# A nanobody against a Brachybacterium transcriptional regulator

The binder covered two neighbouring patches on a predicted transcriptional regulator from Brachybacterium: a proline-rich loop running into a helix near the N-terminus, and a stretch of loop and helix further along the chain. Every structure and binding outcome here came from computation, with nothing measured in the laboratory.

Target, possibly one domain of a larger protein: MHIPLDPSAPEPLYEQIRARLAEAILRGDLGAGQELPSLRGLARDLRVSVITTTRAYNELVADGLVDAVRGKGVFVRAQEPGQVRSRALDRIDTALAEAARTARTAGIGAEELRDRLAHALEEEDR

Starting nanobody, 115 residues: QVQLVESGGGLVQAGGSLRLSCAASGFTSPIIFAYWYRQAPGKEREWVAAIDLDDGTTEYADSVKGRFTISRDNAKNTVYLQMNSLKPEDTAVYYCYVESRYSYWGQGTQVTVSA

Co-folded model of the target and the binder:
Amino acid sequence: MHIPLDPSAPEPLYEQIRARLAEAILRGDLGAGQELPSLRGLARDLRVSVITTTRAYNELVADGLVDAVRGKGVFVRAQEPGQVRSRALDRIDTALAEAARTARTAGIGAEELRDRLAHALEEEDR
Amino acid sequence: QVQLVESGGGLVQAGGSLRLSCAASGFTSPIIFAYWYRQAPGKEREWVAAIDLDDGTTEYADSVKGRFTISRDNAKNTVYLQMNSLKPEDTAVYYCYVESRYSYWGQGTQVTVSA
Repeated sequence: MHIPLDPSAPEPLYEQIRARLAEAILRGDLGAGQELPSLRGLARDLRVSVITTTRAYNELVADGLVDAVRGKGVFVRAQEPGQVRSRALDRIDTALAEAARTARTAGIGAEELRDRLAHALEEEDR
Repeated sequence: QVQLVESGGGLVQAGGSLRLSCAASGFTSPIIFAYWYRQAPGKEREWVAAIDLDDGTTEYADSVKGRFTISRDNAKNTVYLQMNSLKPEDTAVYYCYVESRYSYWGQGTQVTVSA
């Protein structure tokens, strides 16, 4: 499986892996019941440690996107559209709350925060 | 601000040992993973050792297994790489790479192993 990793990006490698797989699952490119690559196989292919791929898969389990089946592997879970959206919004709300706390401490106003969000959305479209 | 400072590099004869240190400061979120990477001239940067700072799990690239040991001192926010039985092939710039909320690179320390 090819996942474009950028070690120079600010996001940790495990988060880059998690996000790309989550996007593929939500788009339907990885369908319900499909087996993900093994932790070691993916780590070898991406040239990272298995501790990194393990964290990424554990996050996908926590997000409700996959099921880890002991002795069998990790499989894409059938997605209920309302639950997928609700979990995504929860993660977004958590990130925004942290950003708001940081901004308050640093004296950064709401307009600057909105500008930074707009920039972040542009970076995702690249 | 966040800083990673590597130290402990140098010139050593084959068969010798070095201990690298990566001192971390300025982090506001817990460090989750630490790696040592290396880059030899004309080659891509590659990881050689990794540690999960929550449970202490370590992993090594095959080329260094049994010779290198990654460890940590949480009180000092420092990660170490003990390098034993060094070979000329281990000559490289060694980089500390740390994952917290964001990821960070140190500036690197040169290790040179003479035949």

Numbering runs sequentially along each chain, without an antibody scheme. In the starting model, the binder's CDR3 and framework W105 lay along target P7 to L13. CDR1 met target Y14, S49, I51, T52 and R55, while CDR2 and framework W47 covered V48 to I51, and binder E59 formed a salt bridge with target R40. Each mutant was built on the current lead and compared with it.

## 1. S100V

S100V was expected to reduce affinity sharply. Binder S100, in CDR3, had only grazed target P12 and Y14, yet with valine no reliable complex could be modelled. Such light contacts do not explain the loss. Valine branches close to the backbone and may have disturbed the shape of the loop. The starting design remained the lead.

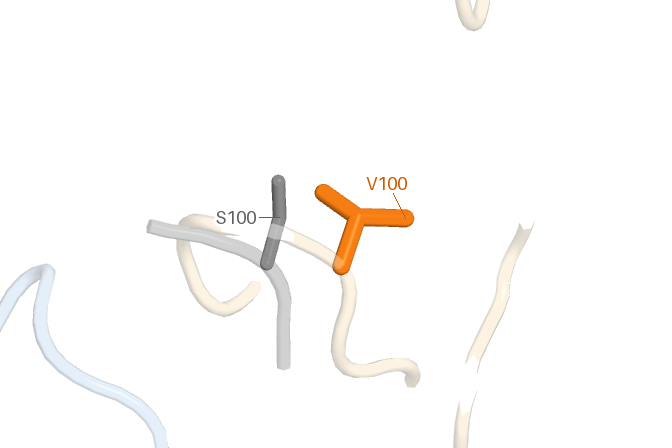
S100V, with the old side chain in gray and the new one in orange; target residues, blue in these close-ups, are too distant to appear here. These views use one predicted model apiece and draw its polar contacts as dashes; a bond that most other predictions lack is treated as absent in the text.

## 2. S103L

Predicted affinity fell steeply with S103L, and the mutation was dropped. Binder S103, in CDR3, had hydrogen-bonded to the backbone of target A9 and P10, and its own backbone also paired with that of P10. The mutant had no dependable binding pose. Backbone pairing brings two chains very close, so leucine was probably too bulky for the gap.

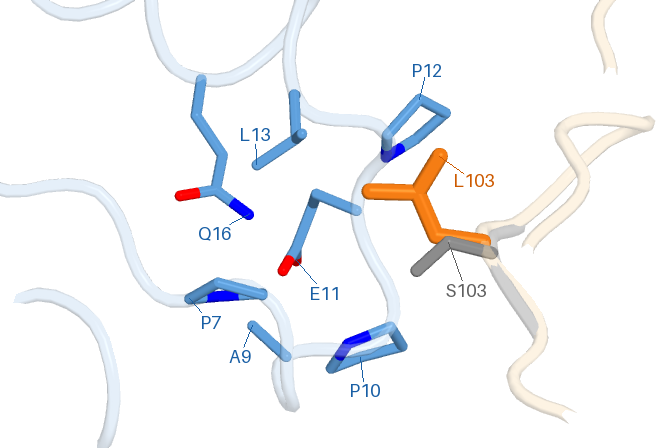
S103L laid onto the earlier design's pose, with target P7, A9 to L13, and Q16.

## 3. S103T

The S103T mutant was expected to be a much weaker binder and was also set aside. Threonine retains the hydroxyl of serine and adds only a methyl group, but the model could no longer place the binder with confidence. A hydroxyl was evidently not enough, which suggested that room beside target P10 was the limit.

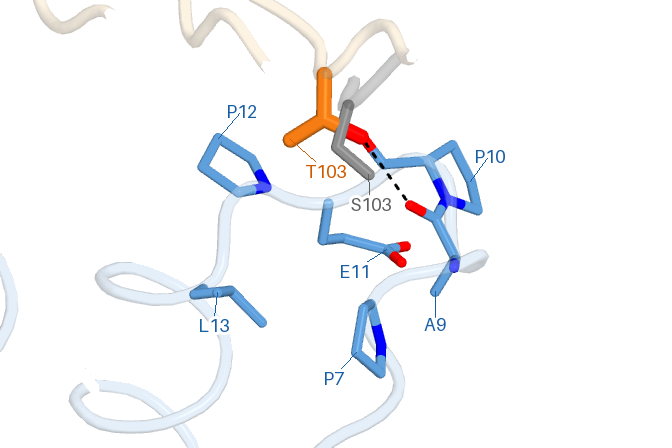
S103T beside target P7 and A9 to L13.

## 4. Y97F

Y97F was expected to enhance affinity, and this mutant became the lead. The aromatic ring at binder position 97, in CDR3, rested against target L13 both before and after, and binder E99 gained a packing contact with the same leucine. The tyrosine hydroxyl had made no hydrogen bond to the target. Removing it plausibly avoided burying a polar group beside a hydrophobic side chain.

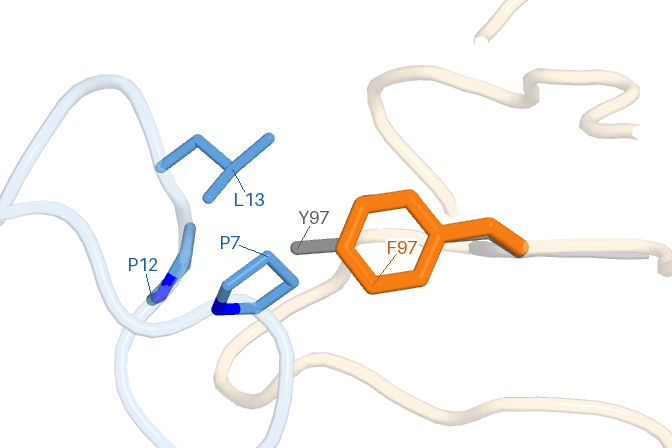
Y97F with target P7, P12 and L13.

## 5. I32E+L53I

With I32E+L53I, predicted affinity decreased greatly, so neither mutation was kept. Binder I32, in CDR1, had packed against target Y14, whereas binder L53, in CDR2, had no consistent contact with the target. No credible pose emerged for the mutant. A charged glutamate may have been a poor partner for the tyrosine ring, or the differently branched isoleucine may have altered CDR2. The two effects could not be separated.

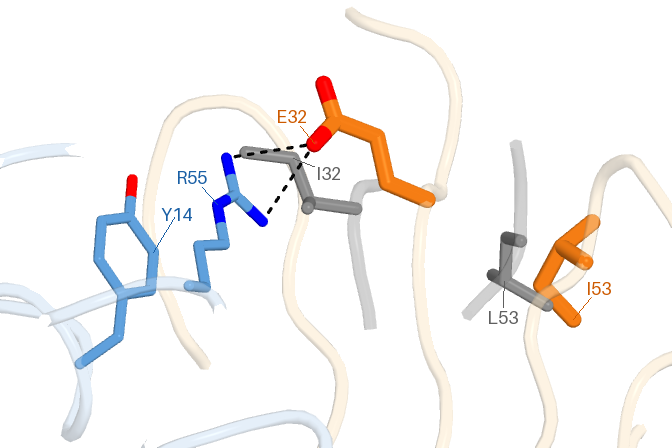
I32E+L53I with target Y14 and R55.

## 6. F33L

Predicted affinity increased with F33L, which joined Y97F in the lead. The phenylalanine, in CDR1, had touched target Y14, I51 and R55, and leucine retained the first two. Nearby, binder D52 and D54 formed new salt bridges with target R55. Binder E99 gained contact with target Y14, while binder I32 lost it.

The smaller side chain may have preserved the hydrophobic packing while leaving the arginine room to reach the CDR2 aspartates. On that reading, much of the benefit came through neighbouring residues.

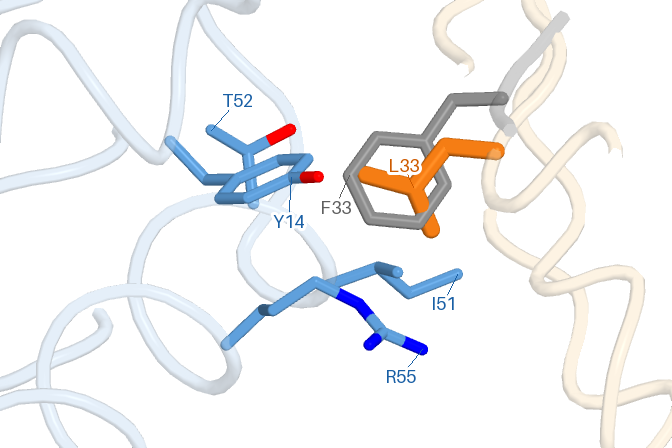
F33L among target Y14, I51, T52 and R55.

## 7. D52Q+E99M

D52Q+E99M was expected to reduce affinity severely, and the lead stood. Binder D52 had supplied one of the salt bridges to target R55. Binder E99, in CDR3, had packed against target P12, L13 and Y14 and hydrogen-bonded to the L13 backbone. The mutant yielded no trustworthy complex. Glutamine cannot form a salt bridge and methionine is a poor hydrogen-bond acceptor, so either mutation, or both, could have been responsible.

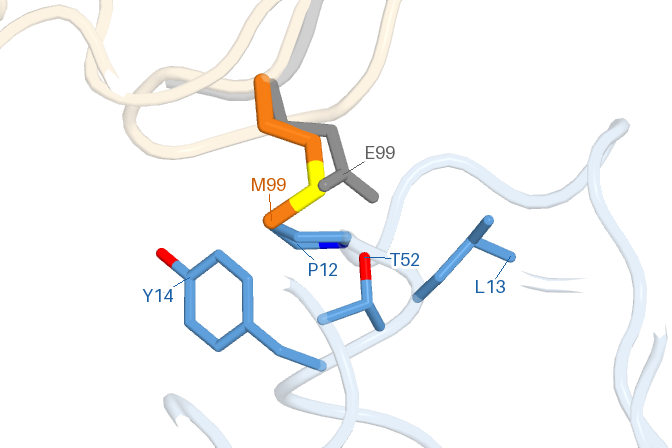
E99M laid onto the earlier design's pose, with target P12, L13, Y14 and T52.

## 8. Y35F

A far weaker binder was expected from Y35F, which was not carried forward. Binder Y35, in CDR1, had packed against target S49 and hydrogen-bonded to both the S49 backbone and T52. Phenylalanine made neither bond, and the binder adopted a different pose in which the ring lay against target I51 and T54.

This was the same chemical change as Y97F, with the opposite predicted effect. Here the hydroxyl had polar partners, and it probably helped fix the binder's position.

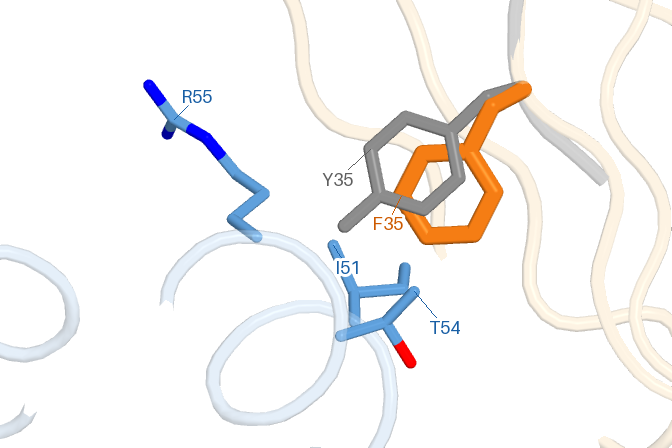
Y35F with target I51, T54 and R55, the old binder laid onto the new pose.

## 9. L33I+S103A

The L33I+S103A mutant was expected to be a stronger binder and took over as the lead. Isoleucine at binder position 33 kept the contacts with target Y14 and I51 and also reached R55. Alanine at 103 gave up the serine's side-chain hydrogen bonds but preserved the backbone pairing with target P10.

Elsewhere, binder I32 regained target Y14, binder D52 packed against target I51, and binder S100 made a backbone hydrogen bond with target Y14. Binder E99 lost its packing on target L13. Neither mutation was tested alone, so the gain belonged to the pair. The serine hydroxyl was nonetheless dispensable in this setting, consistent with small size being the main requirement at 103.

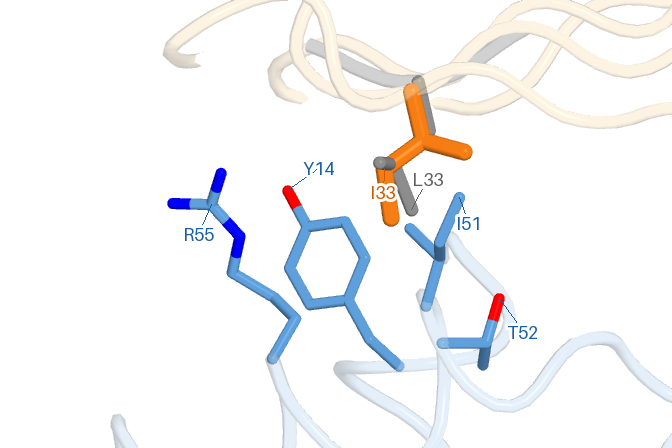
L33I among target Y14, I51, T52 and R55.

## 10. Y35R

Y35R brought a large decrease in predicted affinity and was discarded. The tyrosine had still been bonded to target S49 and T52, and with arginine the binder found no convincing position. Arginine can donate hydrogen bonds, but it is flexible and charged. It probably could not reproduce a hydroxyl held in place by a rigid ring.

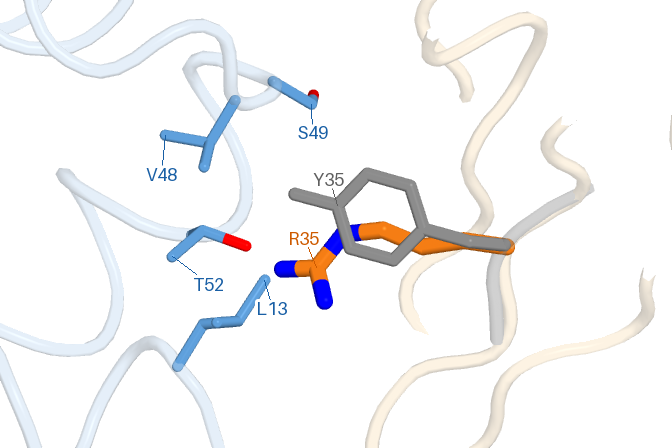
Y35R laid onto the earlier design's pose, with target L13, V48, S49 and T52.

## 11. E99W

E99W was expected to reduce affinity substantially, leaving the lead unchanged. Binder E99 had lain against target P12 and Y14 while hydrogen-bonding to the L13 backbone, and the mutant's pose was too uncertain to interpret. Backbone NH groups at the start of a helix are good partners for a carboxylate. Tryptophan could not accept such a bond in the same way, and its bulk may have added to the problem.

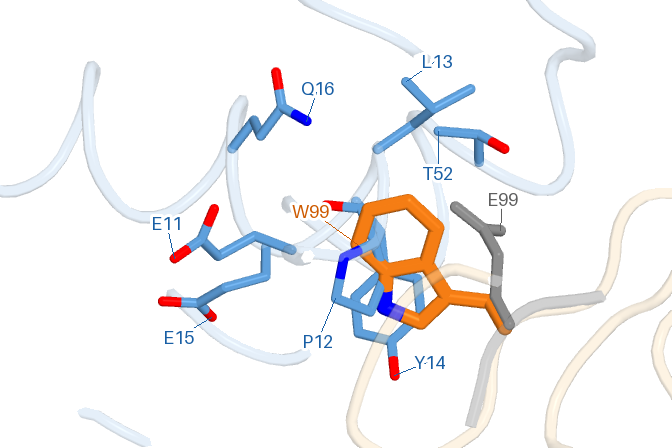
E99W laid onto the earlier design's pose, with target E11 to Q16 and T52.

## 12. I33V+Y35W

Predicted affinity dropped heavily for I33V+Y35W, and both mutations were left behind. Binder I33 had spanned target Y14, I51 and R55, and binder Y35 had held target S49 and T52. No reliable complex was obtained. Tryptophan lacks the hydroxyl, as did the other replacements at 35, which made it a likely cause. The shorter valine may also have loosened the packing, but it was never tested alone.

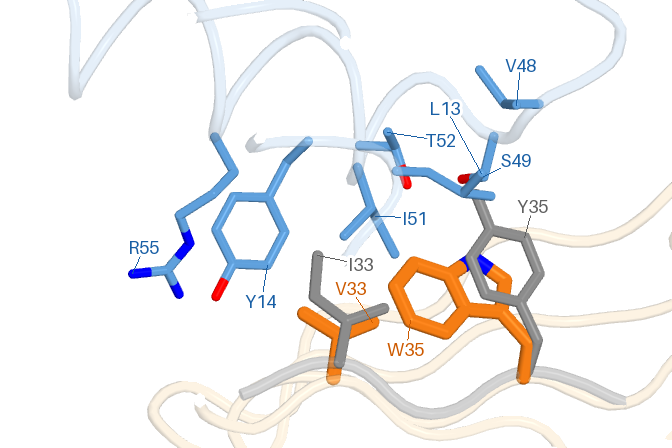
I33V+Y35W laid onto the earlier design's pose, with target L13, Y14, V48, S49, I51, T52 and R55.

## 13. I32V

I32V left predicted affinity about the same, and the lead kept its isoleucine. In the lead, binder I32 touched target Y14 and R55, whereas valine, one carbon shorter, reached only R55. The contact with Y14 therefore seemed to contribute little, in keeping with its loss when F33L improved the prediction.

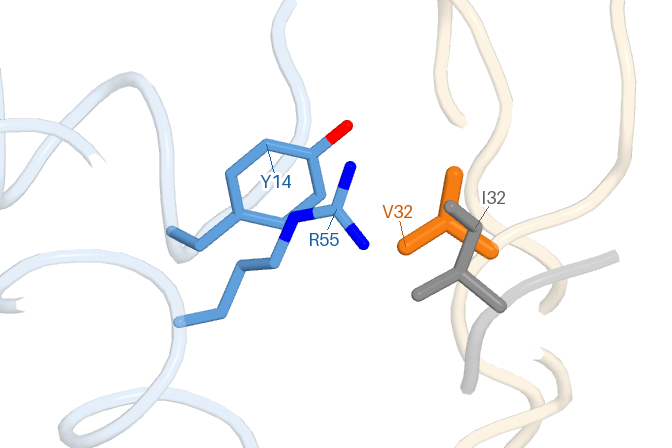
I32V beside target Y14 and R55.

## 14. E99S

With E99S, the nanobody was expected to be a much weaker binder, and the lead was retained. The glutamate's packing on target P12 and Y14 and its bond to the L13 backbone gave way to a model with no well-defined pose. Serine is polar, but short and uncharged. Since both a large and a small replacement fared poorly, the site appeared to need the reach and carboxylate of glutamate.

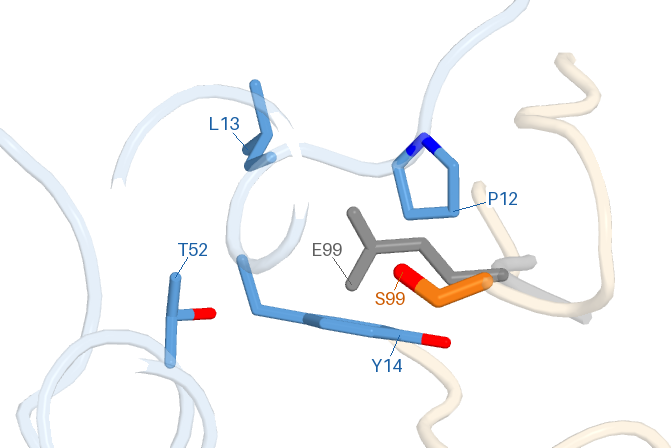
E99S laid onto the earlier design's pose, with target P12, L13, Y14 and T52.

## 15. R101N

Predicted affinity decreased with R101N, though less than in the steep losses above, and the mutation was not adopted. Arginine and asparagine at this CDR3 position each only brushed target P12, so direct contacts did not account for the difference. Binder R101 had formed a salt bridge with target E98 in the starting model, but that bridge was absent from the current lead. A longer-range benefit from its positive charge remained only a possibility.

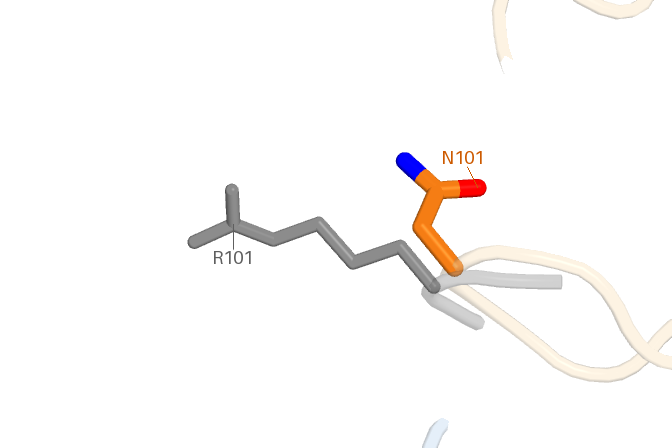
R101N, with no target residue near enough to be drawn.

## The best design and what the predictions favored

The best design was the lead from mutant 9, which differed from the start by F33I+Y97F+S103A. It was expected to be a far stronger binder than the starting nanobody, and its interface was modelled with confidence.

Final sequence: QVQLVESGGGLVQAGGSLRLSCAASGFTSPIIIAYWYRQAPGKEREWVAAIDLDDGTTEYADSVKGRFTISRDNAKNTVYLQMNSLKPEDTAVYYCFVESRYAYWGQGTQVTVSA

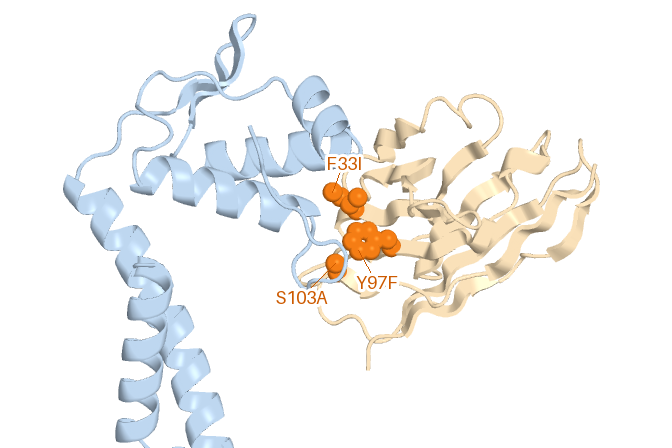
The whole final complex, with the target in pale blue, the binder in pale orange and the side chains that differ from the start as orange spheres.

Along the target's N-terminal loop and helix, the predictions favored a close CDR3 fit. That meant a small residue at binder 103, alanine or serine, to allow backbone pairing with target P10, and phenylalanine at 97 against target L13. They also favored glutamate at 99 for the L13 backbone, serine at 100 and arginine at 101. Binder Y102 and W105 covered target P10 and P7, although neither was varied.

On the second patch, the predictions favored tyrosine at binder 35 to bond with target S49 and T52, and leucine or isoleucine at 33 between target Y14 and I51. Position 32 accepted isoleucine or valine. In the final model, acidic binder residues also met three target arginines, E44 with R47, D54 with R55 and E59 with R40, but these pairs were not tested by mutation.

The changes to avoid were side chains larger than serine at 103, valine at 100, and any of the replacements tried for Y35 or E99. Overall, the predictions favored modest trimming of side chains where the fit was close or hydrophobic, with the hydrogen bonds from binder Y35 and E99 left intact.